# Mutating a nanobody against ribosomal protein bS20

Target, bacterial small ribosomal subunit protein bS20: MTQVPEVIEIPNIRSAEKRMRQNEKRWRLNRTRKIALKSVIRQIRLHLASQDKESARSLLPELAQAADKAARHHTIHKNKASRIKSRWTKKVESL

Starting nanobody, numbered sequentially along the chain: DVQLQESGGGSVQAGGSLTLSCTASGLVLLILGTGWYRQAPGKERELIATIYLFGTIKYKDSVQGRFIITRDNTGDNTKSTVTLQMNRLKPEDTAVYYCNTRDADTDKETWGQGTRVTVSS

This is the structural model for those sequences.
């Protein structure tokens, strides 16, 4: 009977498993960045709907940080981050 | 799920200082921000200080310049401590102080049980 116990964990199989774990971690972090960005936008939208300009304005720095972090980590393109910041700043100030 | 524990309340003479702590445990990466509220006897609960996920801070005018909110995320995504340094305390600051968080994904609010602050003349 052939014994091939430790050879089953050959380097290319373990490298594929490592890449899978790293990809899952990257996916979770990207999801977290997307949730944070969407949540800040949602809160700004709710404050605008209730005519609360000051609360909406207080969240614009948070929006910028969320959008810029998402762009830095390639969760969104940098041009999209710039449009999000500009669009929502305009919406808040026009209230 | 996030759990909150407040501490640091007590009695102090007017002009004194107290430091409140709010420890959030659980998956804190999804917390949009942490707020401090207070409720004086016979009054409605009011928001007095907020620190958001990325560090933006907002104070109610009545505490601006006297209260300082800070956050310590020691690199652990399961625990976060938010501190409220209360300086130059006045009898009007007497209240039960609560911390509150909002889950970024579900929009669910979580409240602590409160810590009592009494400021004597």
């Amino acid at each position: 009977m052939t014994q091939v116990p430790e050879v089953i964990e050959i380097p290319n199989i373990r490298s594929a498993e490592k890449r899978m774990r790293q990809n899952e971690k990257r996916w979770r972090l990207n999801r977290t960045r997307k949730i944070a960005l969407k949540s800040v936008i949602r809160q700004i939208r709710l404050h605008l709907a209730s005519q609360d300009k000051e609360s909406a304005r207080s969240l614009l720095p948070e929006l910028a940080q969320a959008a810029d972090k998402a762009a830095r980590h390639h969760t969104i393109h940098k041009n999209k981050a710039s449009r999000i910041k500009s669009r929502w700043t305009k919406k808040v100030e026009s209230l | 799920d996030v759990q909150l524990q407040e501490s640091g309340g007590g009695s102090v003479q007017a002009g004194g200082s107290l430091t409140l702590s709010c420890t959030a445990s659980g998956l804190v990466l999804l917390i949009l921000g942490t707020g401090w509220y207070r409720q004086a006897p016979g009054k409605e609960r009011e928001l007095i200080a907020t620190i958001y996920l990325f560090g933006t801070i907002k104070y109610k005018d009545s505490v601006q310049g006297r209260f300082i909110i800070t956050r310590d995320n020691t690199g652990d995504n399961t625990k976060s401590t938010v501190t409220l340094q209360m300086n130059r305390l006045k009898p009007e600051d007497t209240a039960v102080y609560y911390c509150n968080t909002r889950d970024a994904d579900t929009d669910k609010e979580t409240w602590g049980q409160g810590t009592r602050v009494t400021v004597s003349s």

All structures and effects on binding described here were computed, and none was measured.

Step 1. L30->F + F54->L gave a large predicted loss against the starting design, which remained the parent. In the binder, L30 of CDR1 had rested on target T32 and I35, while F54 of CDR2 lay against target A36, E62, Q65 and A66. The variant could not be placed reliably on the target. Leucine may have covered too little of the surface under the ring, though the bulkier residue at 30 could also have been responsible.

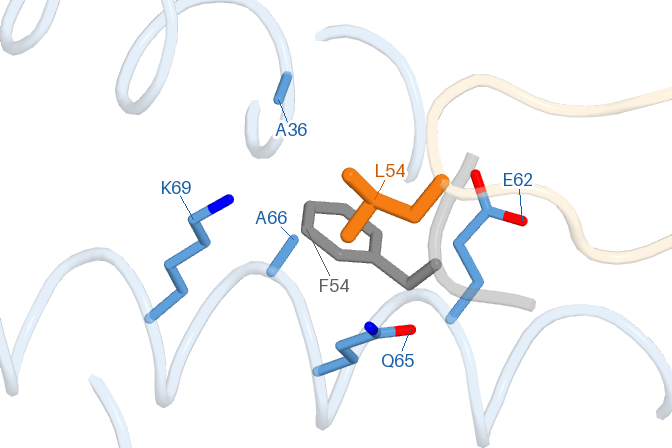
F54->L near target A36, E62, Q65 and A66, with the old side chain in gray, the new one in orange and target residues in blue. Each close-up shows one of several predicted models, with close polar atoms joined by dashes; a bond that most other predictions lack is treated as absent in the text.

Step 2. L32->F + Y52->F + F54->M also produced a large predicted loss. Binder L32 in CDR1 had touched target Q43, and Y52 in CDR2 had leaned on target L59 and E62. With no dependable model of the complex, the effects of enlarging 32, removing the hydroxyl at 52 and replacing the ring at 54 could not be separated.

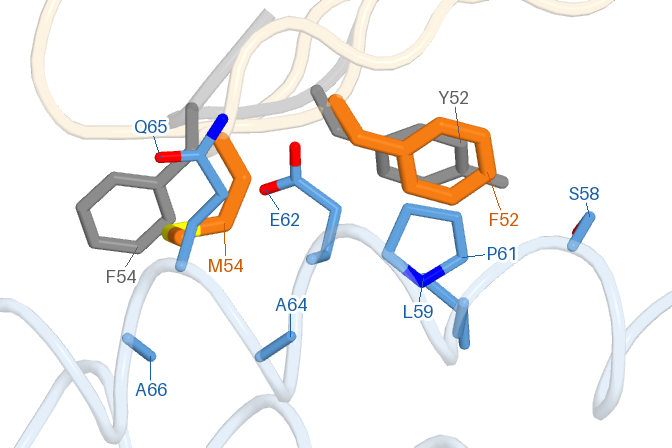
F54->M and Y52->F, overlaid on the parent's pose, near target L59, E62, Q65 and A66.

Step 3. For L32->E + L53->Y + G55->V, the result was a large predicted loss. The backbones of binder L53 and G55 had both hydrogen-bonded to target E62, and the variant had no well-defined binding mode. A branched valine may have strained this CDR2 turn, or a charge at 32 may have suited its site poorly.

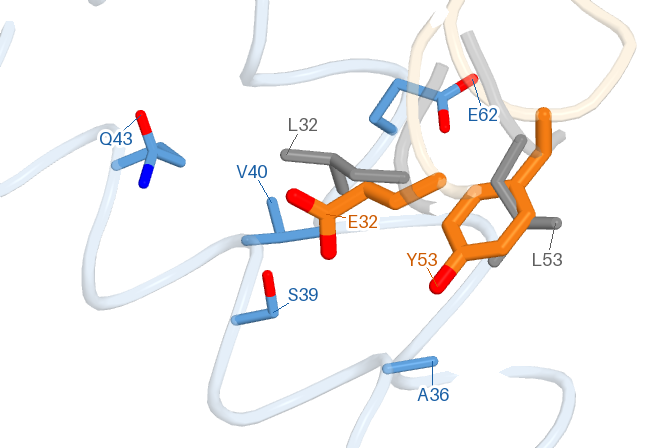
L53->Y and L32->E, overlaid on the parent's pose, near target A36, S39, Q43 and E62.

Step 4. L30->I + L32->I + D105->E left predicted binding about the same, and the parent was retained. Binder I30 still met target T32 and I35, I32 reached target S39 as well as Q43, and E105 in CDR3 preserved the salt bridge to target R31. Backbone hydrogen bonds from binder G55 to target E62 and from binder A104 to target S39 disappeared. These conservative swaps seemed to trade small advantages for small costs.

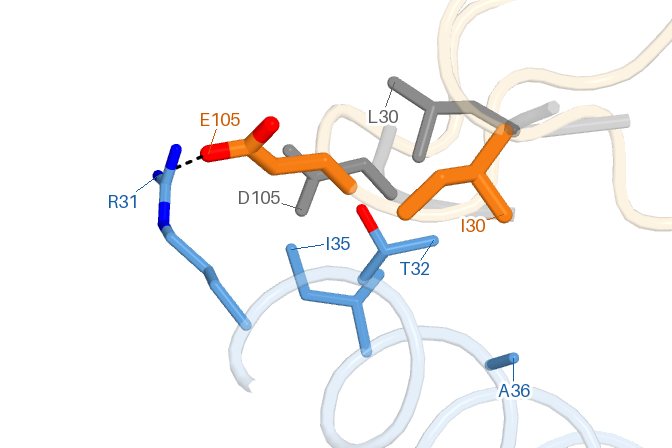
L30->I and D105->E beside target R31, T32 and I35.

Step 5. F54->Y + R102->Q brought a predicted gain and became the parent. Binder Y54 kept the contacts of phenylalanine and extended to target K69, as suits a ring with a polar tip. Binder T56 gained a hydrogen bond to the backbone of target E62, while G55 lost its bond to that residue. CDR3 position 102 only grazed target Q43 before and after. The contacts pointed to tyrosine, but removing a positive charge near a basic target could also have helped.

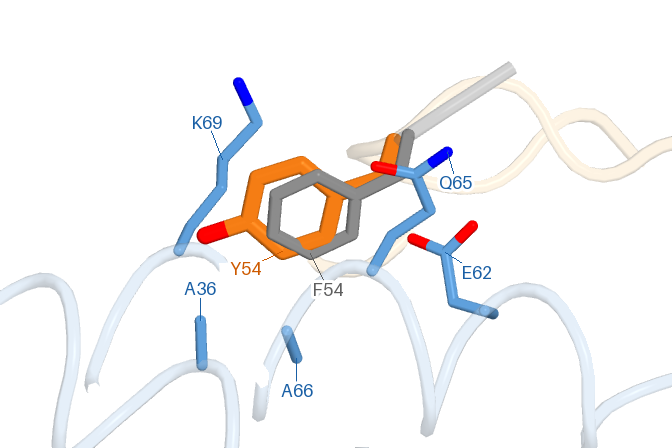
F54->Y among target A36, E62, Q65, A66 and K69.

Step 6. Predicted binding was essentially unchanged by L30->W + L32->Q + L53->Y, and they were not kept. Binder W30 touched target R31 in place of T32, Q32 hydrogen-bonded to target S39, and Y53 settled on target T32 and A36. Meanwhile binder Y54 lost contact with A36, so the neighboring rings may have competed for the same surface.

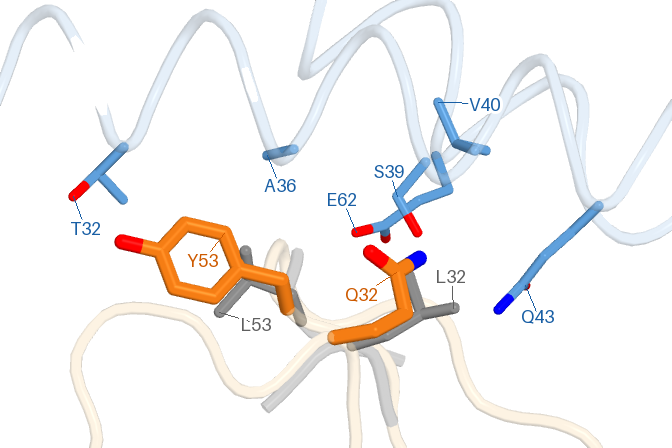
L32->Q and L53->Y near target T32, A36, S39 and Q43.

Step 7. T56->D + K58->D + D105->E led to a large predicted loss, and the complex could no longer be modelled with confidence. Binder T56 had been closely hydrogen-bonded to target E62, while K58 skimmed target E54, S55 and S58. Since E105 had been tolerated in step 4, the likelier cause lay in CDR2, where the new aspartates would face target glutamates.

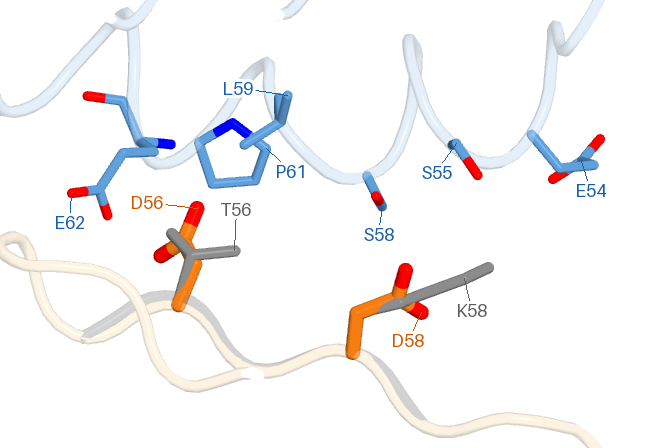
T56->D and K58->D, overlaid on the parent's pose, near target E54, S58 and E62.

Step 8. G55->R alone made no appreciable difference to predicted binding and was not adopted. Like glycine, the binder's arginine only brushed target E62 and formed no salt bridge. The position evidently had room for a long side chain, but a nearby opposite charge did not guarantee a useful pairing.

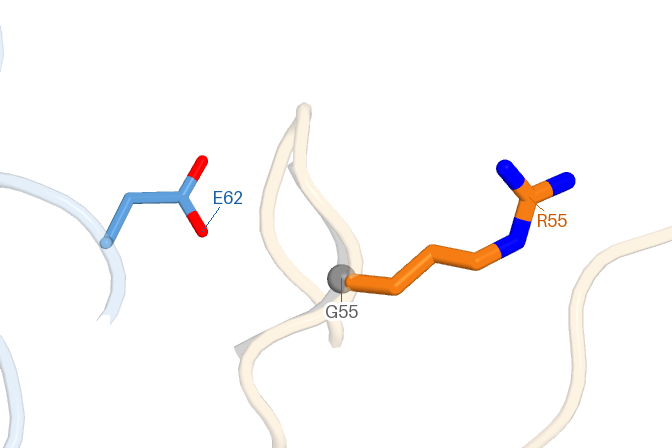
G55->R beside target E62.

Step 9. A large predicted loss followed L32->H + T56->R. Binder L32 had contacted target Q43 and T56 had held target E62, but the variant found no convincing placement. Arginine complements glutamate in charge, yet it probably could not reproduce the short-range hydrogen bonding of threonine. A contribution from histidine could not be excluded.

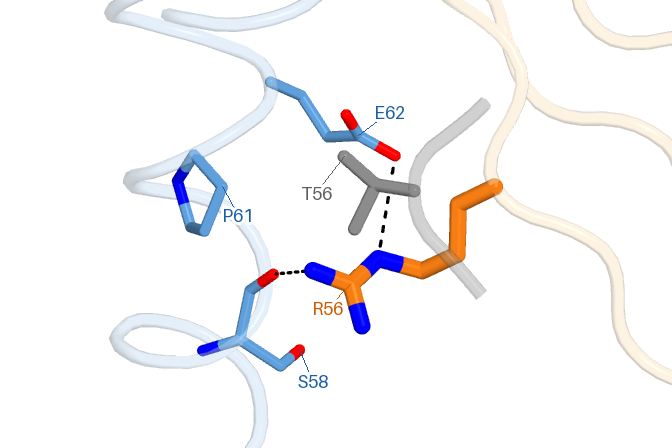
T56->R near target S58, P61 and E62.

Step 10. L53->Q by itself yielded a predicted gain and was carried forward. The binder's backbone at 53 bonded to target E62 as before, and the only contact change was that binder L30 left target T32. The contacts did not explain the gain. An amide may simply have suited this spot better than a hydrophobic side chain with little to rest on.

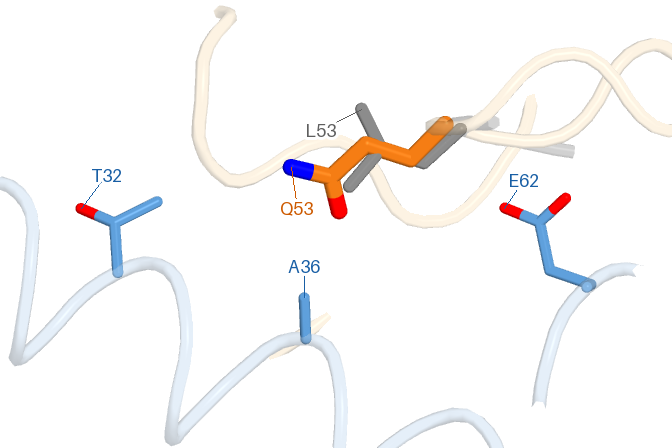
L53->Q near target T32, A36 and E62.

Step 11. T56->L + K58->Y resulted in a large predicted loss, with no trustworthy structure for the complex. Leucine removed the hydroxyl with which binder T56 could bond to target E62. Tyrosine replaced a lysine that had lain on target S58, taking a positive charge away from an acidic patch. Either change could have unsettled CDR2.

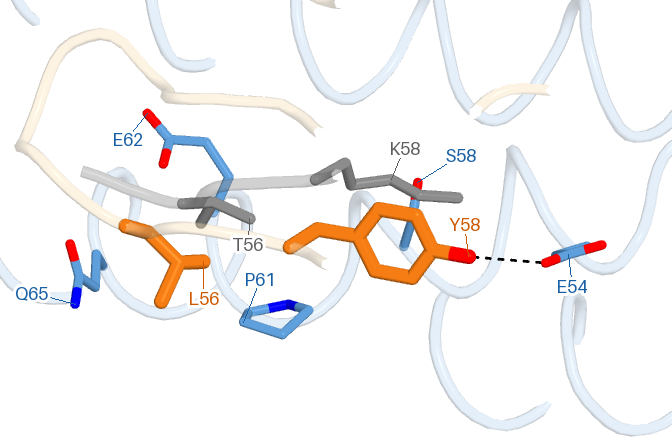
T56->L and K58->Y near target E54, S58 and E62.

Step 12. With Q53->L + Y54->F + D105->L came a large predicted loss. The reversions at binder 53 and 54 preserved the backbone bonds to target E62, and L53 touched target A36, but F54 no longer reached target K69. Binder L105 rested on target I35, just as aspartate had in this parent. Undoing earlier mutations probably accounted for part of the loss, and giving up a negative charge near target R31 may have added to it.

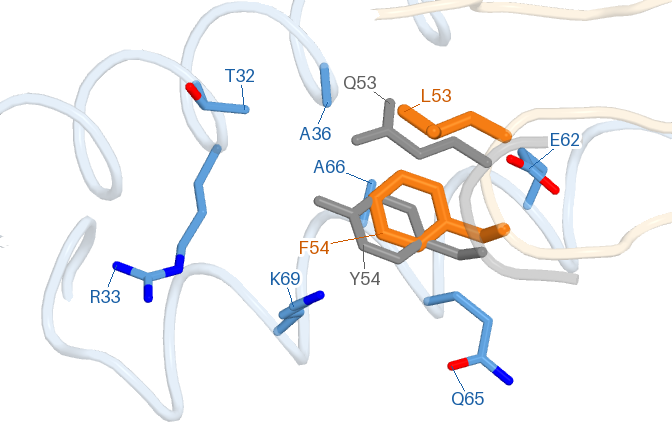
Y54->F and Q53->L near target A36, E62, Q65 and K69.

Step 13. G55->A + D107->N registered a predicted loss. Binder A55, like glycine, hardly met target E62. In CDR3, N107 gave up the salt bridge to target R42, and the backbone bond from binder A104 to R42 vanished too. Because position 55 had accepted arginine, the missing carboxylate was the more plausible cause.

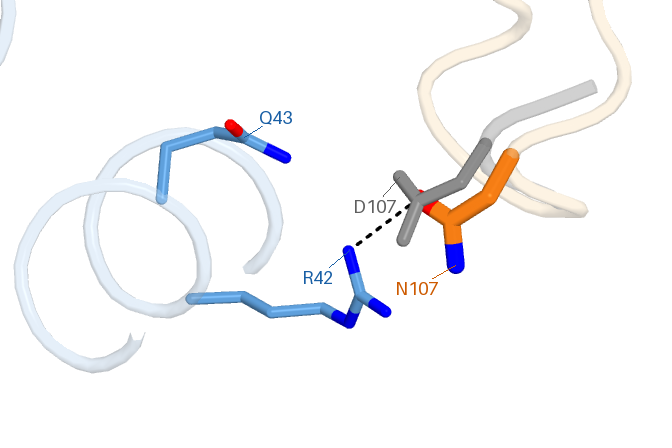
D107->N beside target R42 and Q43.

Step 14. Y54->T + A104->F + D105->L caused a large predicted loss and left the binding mode uncertain. Threonine was much too short to span the surface that binder Y54 had covered, from target A36 to K69. CDR3 also gained bulk at 104, whose backbone had bonded to target R42, and lost its charge at 105, next to target I35. No single mutation could be blamed.

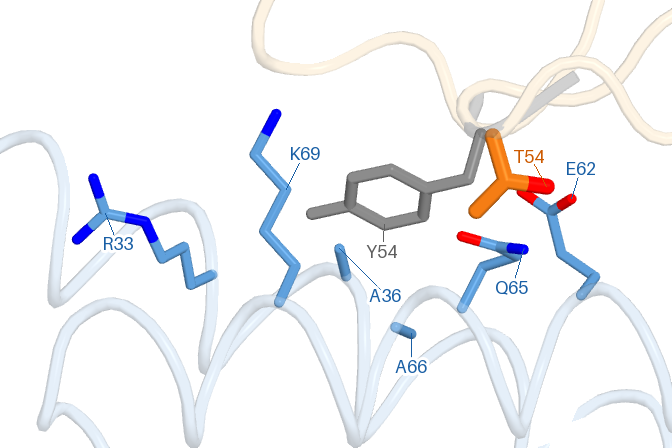
Y54->T, overlaid on the parent's pose, near target A36, E62, Q65 and K69.

Step 15. The outcome of L32->W + D107->E was a predicted loss. Binder W32 spread beyond target Q43 to S39, V40, L59 and E62, and E107 maintained the salt bridge to target R42, but binder L30 came away from target I35. Broader contact did not mean a better fit. The large indole or the longer acid may have nudged the loops out of position.

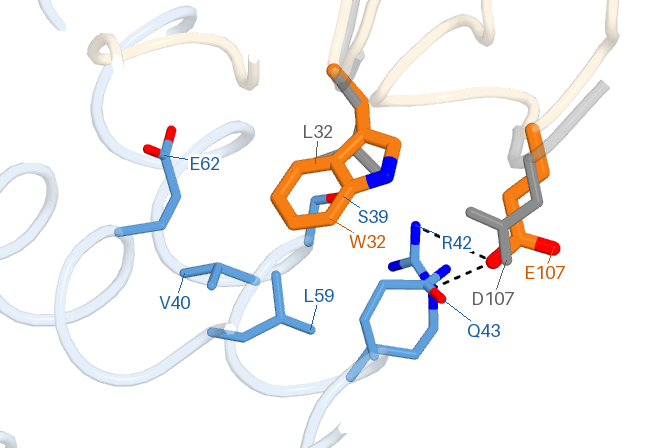
L32->W and D107->E near target S39, V40, R42, Q43 and L59.

Step 16. Y54->D + D105->N incurred a large predicted loss, and no reliable complex emerged. Aspartate stripped the ring from binder position 54 and would have put a negative charge beside target E62. Asparagine at 105, which had contacted target I35, was similar in shape to the old residue but uncharged, and seemed the milder change.

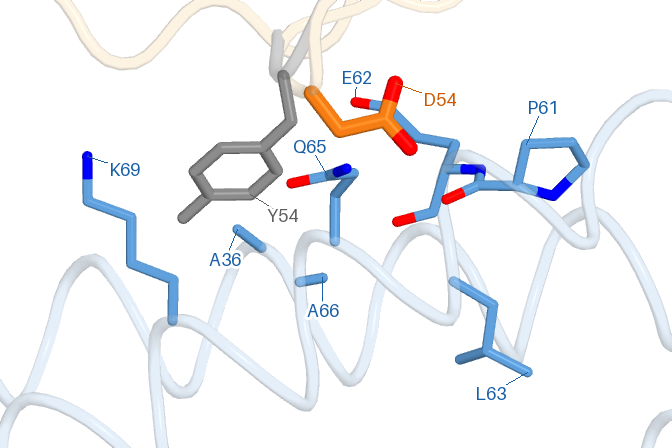
Y54->D, overlaid on the parent's pose, near target E62, Q65, A66 and K69.

Step 17. T56->K + Q102->E showed a large predicted loss, again without a settled placement. Binder Q102 had made only glancing contact with target Q43, whereas T56 was tightly engaged with target E62. Aspartate, arginine, leucine and lysine at 56 had now all accompanied large losses. This suggested a need for threonine's small size and hydroxyl, although none was tested alone.

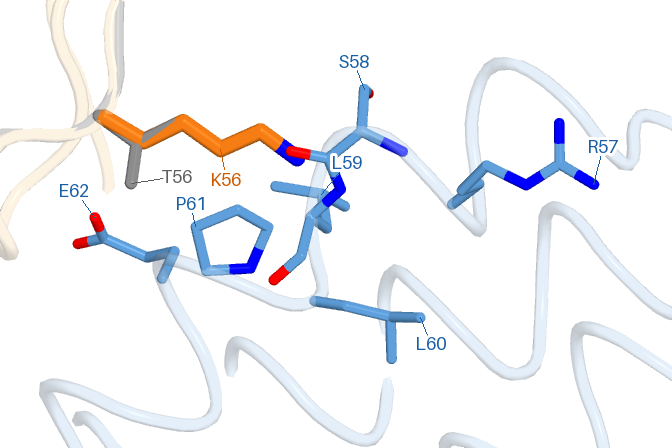
T56->K, overlaid on the parent's pose, near target S58, P61 and E62.

Step 18. L29->E + L32->F + G33->S, all in CDR1, delivered a large predicted gain and became the parent. Binder position 29, previously in faint contact with target L29 and T32, now formed a salt bridge with target R28. Binder F32 covered target S39 and V40 along with Q43, while position 33 had no persistent target contact before or after. The charge pair and the wider packing were both plausible contributors. F32 had also appeared in step 2, so that loss probably came from the CDR2 mutations or the different background.

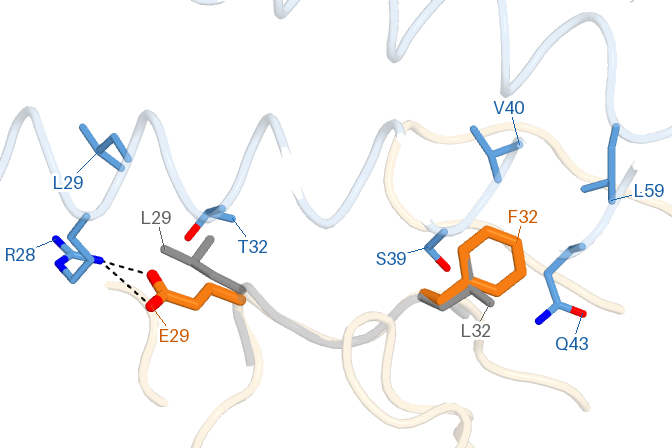
L32->F and L29->E near target R28, S39, V40 and Q43.

Step 19. Y54->N on its own gave a large predicted loss and was discarded. Binder Y54 had lain across target A36, E62, Q65, A66 and K69, with backbone bonds to E62 and Q65, and without it the nanobody could not be confidently positioned. This isolated the importance of the side chain and supported the inference that losing the ring had also hurt in steps 1, 2, 14 and 16.

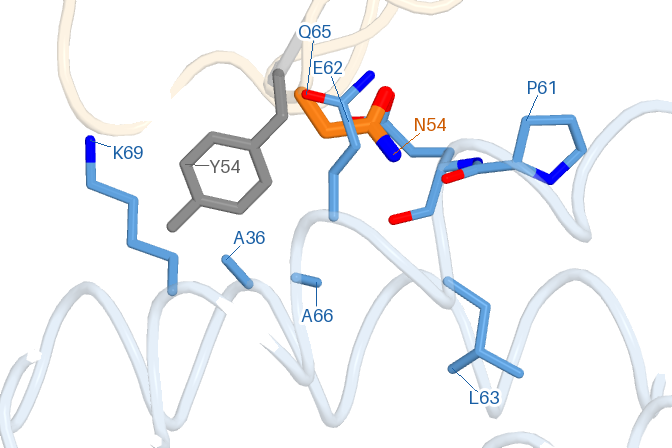
Y54->N, overlaid on the parent's pose, near target A36, E62, Q65 and K69.

The best design was the one from step 18, carrying L29->E + L32->F + G33->S + L53->Q + F54->Y + R102->Q. It had a confidently modelled interface and a large predicted gain over the start.

Final sequence: DVQLQESGGGSVQAGGSLTLSCTASGLVELIFSTGWYRQAPGKERELIATIYQYGTIKYKDSVQGRFIITRDNTGDNTKSTVTLQMNRLKPEDTAVYYCNTQDADTDKETWGQGTRVTVSS

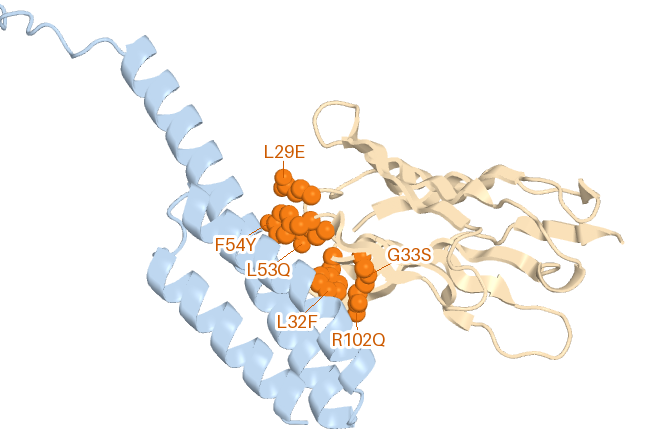
The final complex, with the target in pale blue, the binder in pale orange and side chains that differ from the start as orange spheres.

Against this helical face of bS20, the predictions favored a CDR2 built around target E62. That meant an aromatic ring at binder 54, preferably tyrosine, threonine at 56, and glutamine over leucine at 53. Binder Y52 and K58 stayed against target L59 and S58 respectively, though neither was tested alone.

In CDR1 and CDR3, the predictions favored acidic residues facing the target's arginines: binder E29 with R28, D105 with R31, and D107 with R42, the last backed by the backbone of binder A104. Moderate hydrophobic packing completed the interface, with binder L30 on target I35 and F32 on target S39, V40 and Q43. The changes to avoid were non-aromatic residues at 54 and, on evidence from combined mutations only, replacing T56, adding acids to CDR2, neutralizing D105 or D107, and enlarging 32 to tryptophan.